Mutational analysis of a nanobody against a Shouchella LytR/AlgR family response regulator

The nanobody covers a surface of this transcription factor built mostly from β-strands and their connecting loops, where hydrophobic side chains lie among charged ones. All structures and outcomes here are model predictions, untested by experiment.

Target sequence: MKIHVSKNRLFVIKRNQMVVISLNELLYIERIGSRSLIQTCTRMVEVNLSLKQISETLPNNFVRSHKSFIINKERIIEINTLNTNTVECVFEGDKSALLTKNNVDILFS

Starting nanobody: QVQLVESGGGLVQPGRSLRLSCAASGYDVELFRSAWYRQAPGKQRELVASILHDGETIYADSVKGRFTISRDNGKNTVYLQMNSLKPEDTAVYYCNVASNDYWGQGTQVTVSS

The two are predicted to dock like this:
């Protein structure tokens, strides 16, 4: 399984299939065991790649917010303090991801 | 088809304990992040605790040291052990699988003298 980014789209290339995801609709990517889950507004796509591998292909609005998450900082609706080390980033549809506070400054760059 | 059923809520006195359960079907609690949220009247829903894919647990400061999130993969169930309950813990508690965008129907917890 490979991924490729071109012209604001993420291509997930499988053996018999190519899934095309608009980067504008991509909210966050979460680690699930040995795999990663790409979460959009309307669907979830599992990929057999690490967050590090995926992050290397993505443009700079995608931020490694936590060891288990990559977020699209342009799609965050709300940020809620959870504890001294962690905040919750809220996206449309009540979807959320985590951000460690050491990384909060990246949201403003 | 994914279903989440919360149970274990009730009316208790301050300082007492409750254990909430979230029984999941059509969804594997071992593989995906699970969370407990709560919503008190007139307030926004807030994240209380989460257990990630690797078993790491994360808590809101308001409950840290008093609440414990856990899971039993054999029963496909997520738990929230709530100790030293306070009146400000009064809320409807929801379990959620954020990676699959599913929510339970909620269970009421009332802490009142």
């Amino acid at each position: 399984m490979k991924i490729h980014v071109s012209k604001n789209r993420l291509f997930v290339i499988k053996r018999n299939q190519m899934v095309v995801i608009s980067l504008n609709e991509l909210l966050y990517i979460e680690r699930i065991g040995s795999r990663s889950l790409i979460q959009t507004c309307t669907r979830m796509v599992e990929v057999n790649l690490s967050l590090k591998q995926i992050s290397e292909t993505l443009p700079n609005n995608f931020v490694r917010s936590h060891k288990s998450f990559i977020i699209n900082k342009e799609r965050i609706i709300e940020i809620n303090t959870l504890n001294t080390n962690t905040v919750e980033c809220v996206f449309e549809g009540d979807k959320s991801a985590l951000l460690t506070k050491n990384n909060v400054d990246i949201l403003f760059s | 088809q994914v279903q989440l059923v919360e149970s274990g809520g009730g009316l208790v006195q301050p300082g007492r304990s409750l254990r909430l359960s979230c029984a999941a079907s059509g969804y594997d609690v071992e593989l995906f992040r699970s969370a407990w949220y709560r919503q008190a009247p007139g307030k926004q829903r807030e994240l209380v605790a989460s257990i990630l894919h690797d078993g790491e647990t994360i808590y809101a400061d308001s409950v840290k040291g008093r609440f414990t999130i856990s899971r039993d993969n054999g029963k496909n169930t997520v738990y929230l052990q709530m100790n030293s309950l306070k009146p400000e813990d009064t809320a409807v508690y929801y379990c959620n699988v954020a990676s699959n965008d599913y929510w339970g129907q909620g269970t009421q917890v009332t802490v009142s003298s």

Numbering is sequential along each chain, without antibody conventions. Target residues are labelled as such, and all others belong to the binder. Each trial is compared with the parent sequence, the best design up to that point.

1. Binding is examined for Y59->W/N100->D, and the predicted result is a loss relative to the parent sequence. In CDR2, W59 keeps the backbone hydrogen bond to target N83. In CDR3, N100 only grazes target M44, whereas D100 rests against it. Placing a charge beside methionine may be costly, but the two mutations cannot be separated.

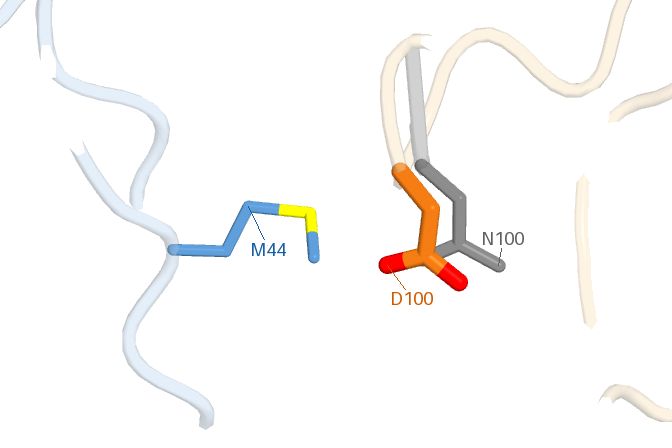
N100->D beside target M44, with the old side chain gray, the new one orange and target residues blue. Throughout, dashed lines are the polar contacts of just the one model drawn; the text counts only contacts that most of the models share.

2. Following F32->I/S99->D, predicted binding is reduced. The CDR1 phenylalanine lies against target I32 and L37, while isoleucine finds no steady partner. D99 settles on target M44, which serine only brushes. Lost aromatic packing is a plausible cause, although the added charge may contribute.

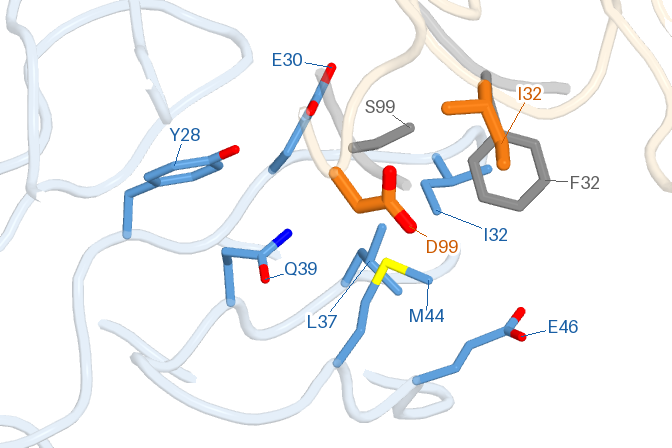
S99->D and F32->I, with target Y28, I32, L37 and M44.

3. L31->I/I58->W amounts to a large downgrade in predicted binding. In the parent, CDR1 L31 skims target I32, G33 and R35, and CDR2 I58 packs against target L82. The variant cannot be placed reliably. Tryptophan may be too bulky, but its effect is not isolated.

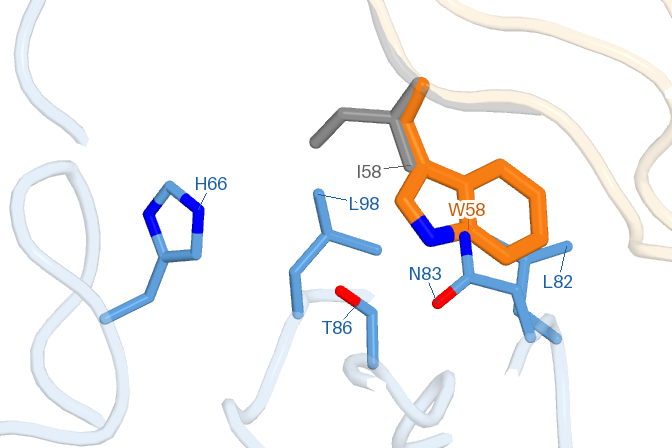
I58->W laid onto the parent pose, near target H66, L82, T86 and L98.

4. If the binder acquires E56->Y, the complex is expected to be much less stable. CDR2 E56 forms a salt bridge with target K67, whereas tyrosine makes no lasting contact. The bridge from D54 to that lysine also disappears. A new hydrogen bond from H53 to the target R31 backbone apparently cannot offset losing both charge pairs.

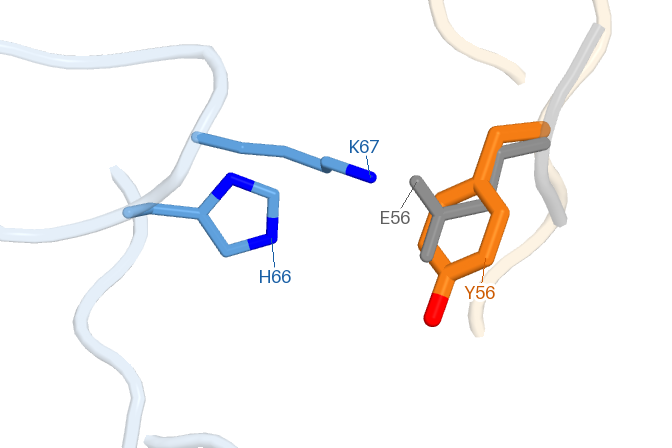
E56->Y beside target H66 and K67.

5. Bearing R33->S, the binder is predicted to bind far less strongly. This CDR1 arginine lies against target E30 and F69, forms a salt bridge with the glutamate and hydrogen-bonds to the target S96 backbone. Serine has neither the reach nor the charge, which probably explains why no reliable binding pose emerges.

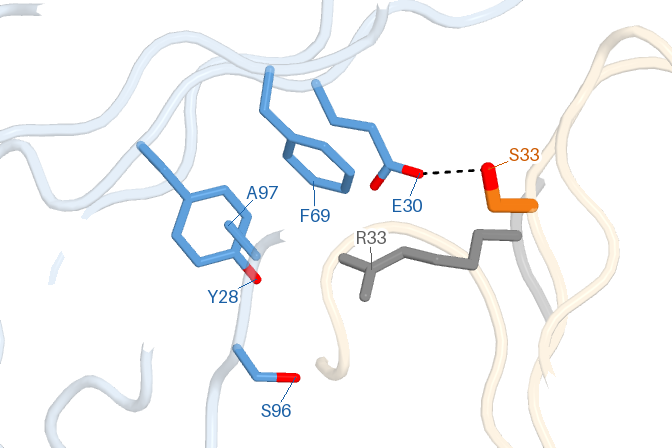
R33->S among target Y28, E30, F69 and S96.

6. Here I58->L is examined, and predicted binding is essentially unaffected. Packing against target L82 gives way to light contact with target L82, T86 and L98, and H53 stops packing against target G33. The patch seems to accept either isomer. The starting design remains the parent.

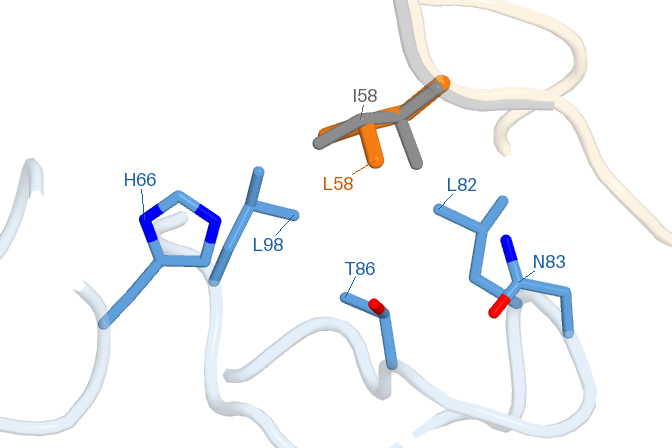
I58->L with target L82, T86 and L98.

7. For A98->G, the computed result is a gain in binding. In CDR3, the backbone hydrogen bond from A98 to target Y28 is lost, and glycine only brushes target Q39. However, S99 now hydrogen-bonds to target E30 and, through its backbone, to target Q39, while I58 packs against target T86. Removing the methyl group probably lets the loop settle differently. This variant becomes the parent sequence.

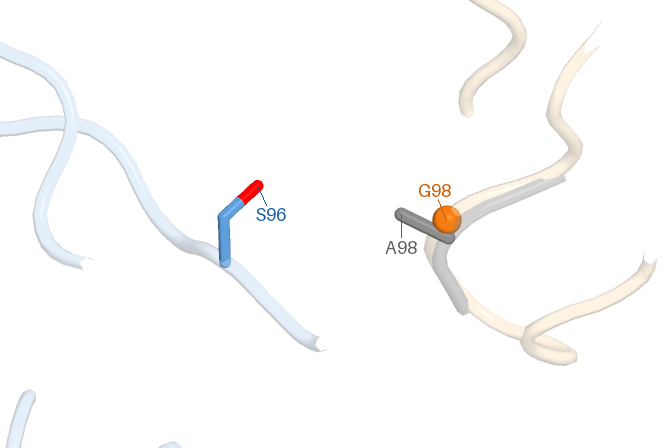
A98->G near target S96.

8. Following I58->Y, predicted binding is sharply reduced. Tyrosine exchanges packing on target T86 for contact with target H66 and L98, including a hydrogen bond to the histidine. H53 gains a bond to the target R31 backbone, but R33 loses one to target Y28 and S99 loses one to target Q39. The ring may win local contacts by straining the wider fit.

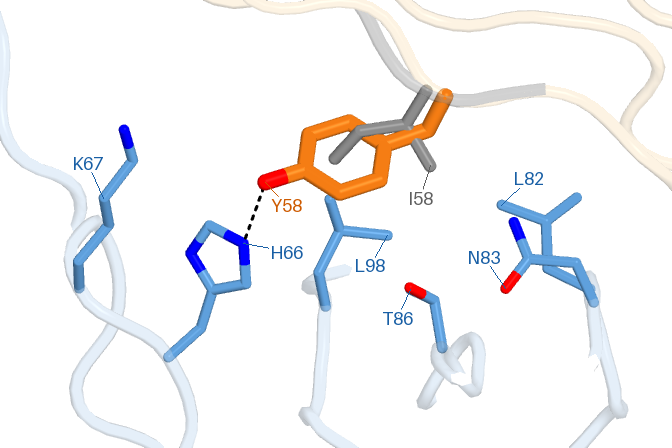
I58->Y with target H66, T86 and L98.

9. Y59->F/S99->P is modelled as a severe downgrade to binding. No dependable pose remains. The parent's Y59 binds target N83 through its backbone, which phenylalanine could also do. Proline lacks both the hydroxyl and the backbone NH of S99, which bonds to target E30 and Q39, so it is the likelier, though unproven, cause.

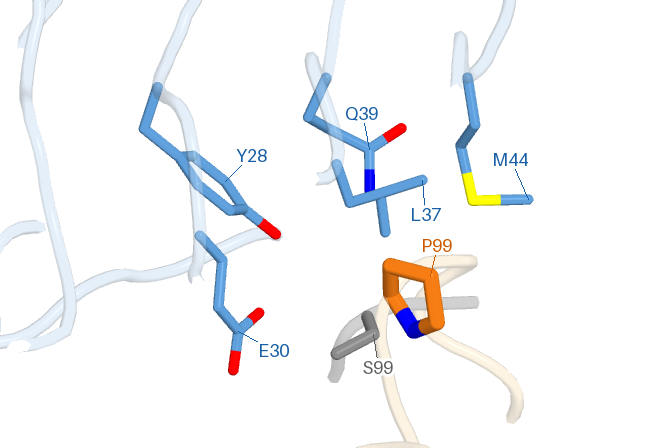
S99->P laid onto the parent pose, near target Y28, E30 and Q39.

10. With G98->I, the complex is expected to be less stable. Isoleucine adds packing against target M44, but the S99 backbone bond to target Q39 is lost. Since alanine also fares worse than glycine, a side chain here seems to hinder the neighbouring serine.

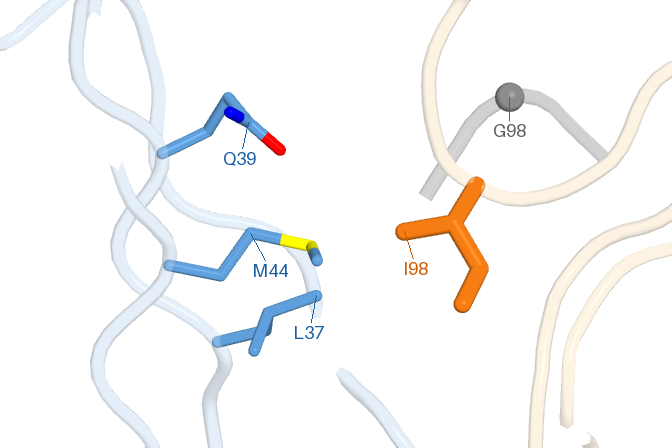
G98->I with target L37, Q39 and M44.

11. Bearing I58->T, the binder is predicted to bind much less strongly. Isoleucine packs against target T86, whereas the threonine variant has no convincing pose. A shorter, polar side chain presumably serves this largely hydrophobic patch poorly.

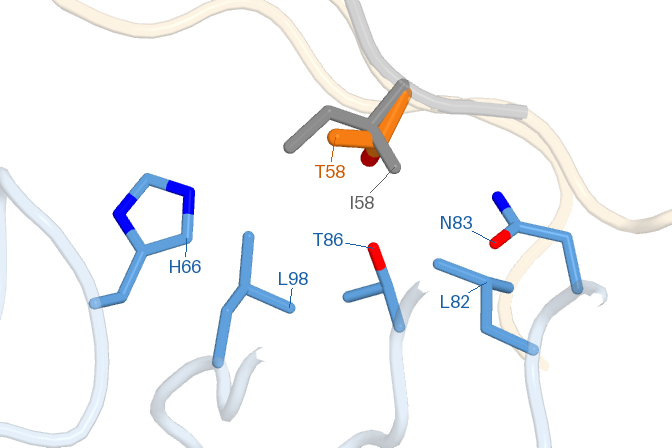
I58->T laid onto the parent pose, near target L82, T86 and L98.

12. Next L31->R/S99->G is examined, and predicted binding is about unchanged. Where leucine makes only glancing contacts, R31 forms a salt bridge with target E46 but approaches the like charge of target R35. G99 trades serine's bonds to target E30 and Q39 for a backbone bond to target Y28. H53, D54 and I58 each lose a contact. Gains and losses may cancel, and the parent is retained.

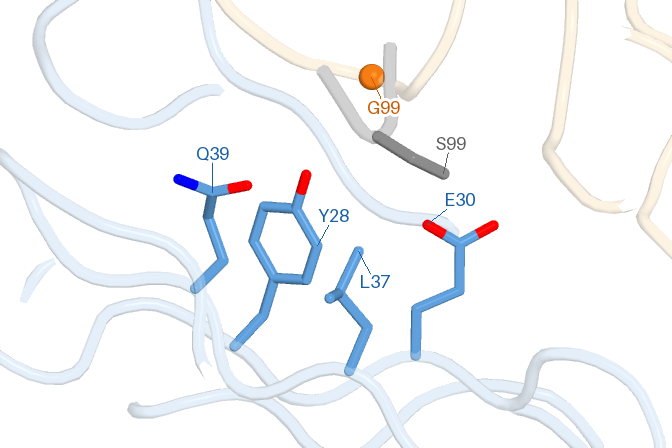
S99->G with target Y28, E30 and Q39.

13. For L52->W/Y59->V, the computed result is a large loss of binding. In the parent, CDR2 L52 packs against target L98 and the Y59 backbone binds target N83, but the variant's placement is uncertain. Tryptophan may crowd the interface, or valine may unsettle CDR2.

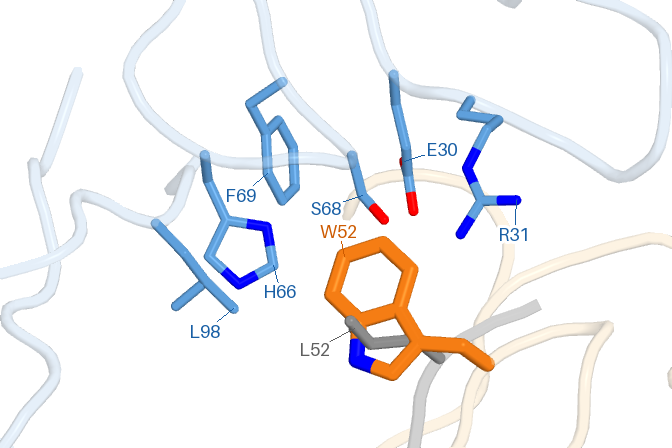
L52->W near target H66, F69 and L98.

14. Following L31->N/I58->L, predicted binding is enhanced. N31 packs against target G33, which leucine only skims, and L58 gives up packing on target T86 for light contact with target L82, T86 and L98. D101 gains a hydrogen bond to target Q39, while D54 loses its bridge to target K67. The earlier neutrality of I58->L points toward asparagine, but that trial used a different parent. Both mutations enter the parent sequence.

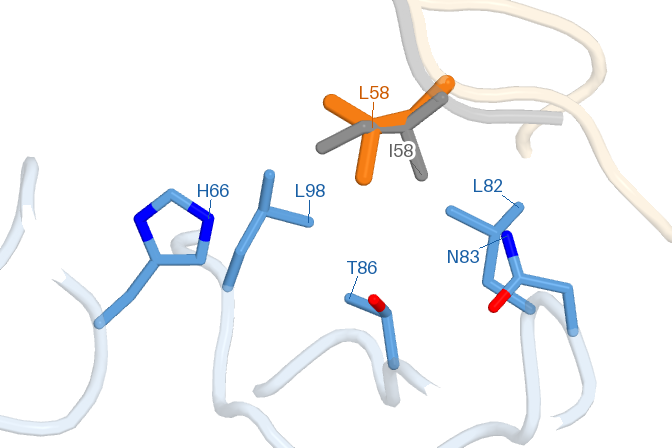
I58->L with target L82, N83, T86 and L98.

15. L52->F/Y59->H is a major downgrade to predicted binding. F52 still packs against target L98, but H59 loses the backbone bond to target N83. The binder shifts, separating N31 from target G33 and breaking the R33 bond to target Y28. Either mutation could drive this movement.

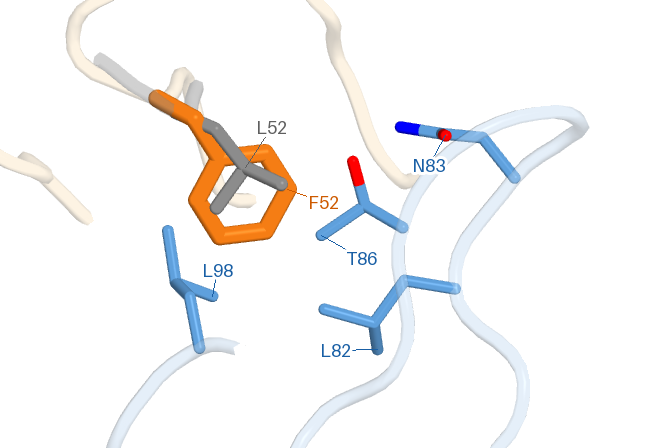
L52->F near target L82 and L98, with the parent laid onto the new pose.

16. If the binder acquires F32->Y/D101->T, the complex is expected to be about as stable as before. Y32 keeps the packing on target I32 and adds a hydrogen bond to target E46. In CDR3, T101 still meets target M44 but lacks aspartate's hydrogen bond to target Q39 and salt bridge to target K95. The mutations may offset each other, and neither is carried forward.

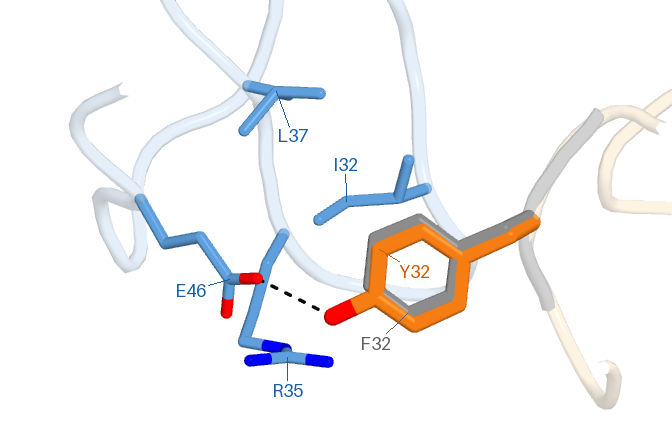
F32->Y with target I32, L37 and E46.

17. Bearing F32->W/Y59->P, the binder is predicted to bind less strongly. W32 extends the packing from target I32 to target L37 and E46, and P59 keeps the backbone bond to target N83. D54 regains its bridge to target K67, while D101 loses its bond to target Q39. These contacts do not clearly explain the decline.

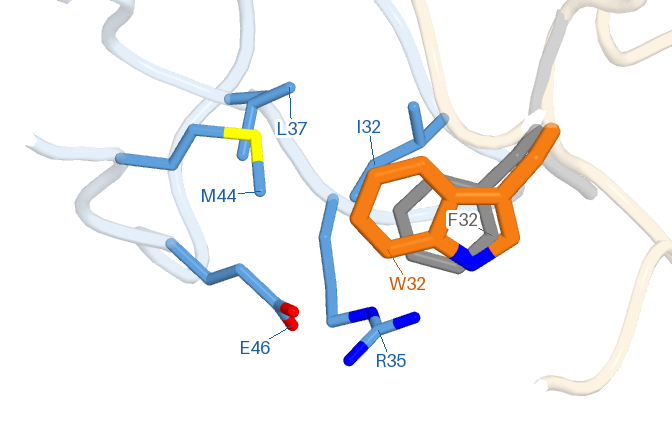
F32->W with target I32, L37 and E46.

The best design carries L31->N/I58->L/A98->G and is predicted to bind far better than the start, with a confidently modelled interface.

Final nanobody: QVQLVESGGGLVQPGRSLRLSCAASGYDVENFRSAWYRQAPGKQRELVASILHDGETLYADSVKGRFTISRDNGKNTVYLQMNSLKPEDTAVYYCNVGSNDYWGQGTQVTVSS

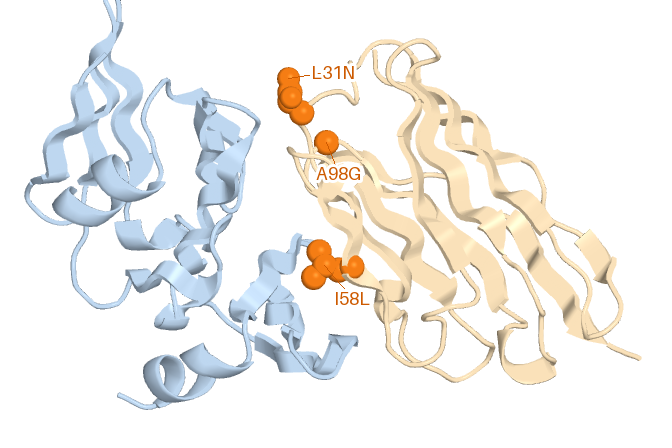
The final complex, with the target pale blue, the binder pale orange and side chains that differ from the start as orange spheres.

The predictions favor a binder that retains two charged anchors: R33 against target E30 and F69, and E56 opposite target K67. The D54 bridge appears dispensable. Position 58 prefers isoleucine or leucine near target L82, T86 and L98, and position 98 prefers glycine, apparently freeing S99 to bond with target E30 and Q39. Paired mutations suggest, less firmly, asparagine at 31, an aromatic ring at 32 against target I32, and leucine at 52 against target L98. Framework contacts, never varied here, complete the interface: Y37 with target E88 and S96, R45 with target D94, and L47 and D61 with target L82.

The models disfavor removing either anchor, placing an aromatic or small polar residue at 58, and adding bulk at 98. Every variant replacing Y59 or enlarging L52 also fares worse, although always alongside a second mutation. Extra local contacts often fail to help when hydrogen bonds elsewhere are lost.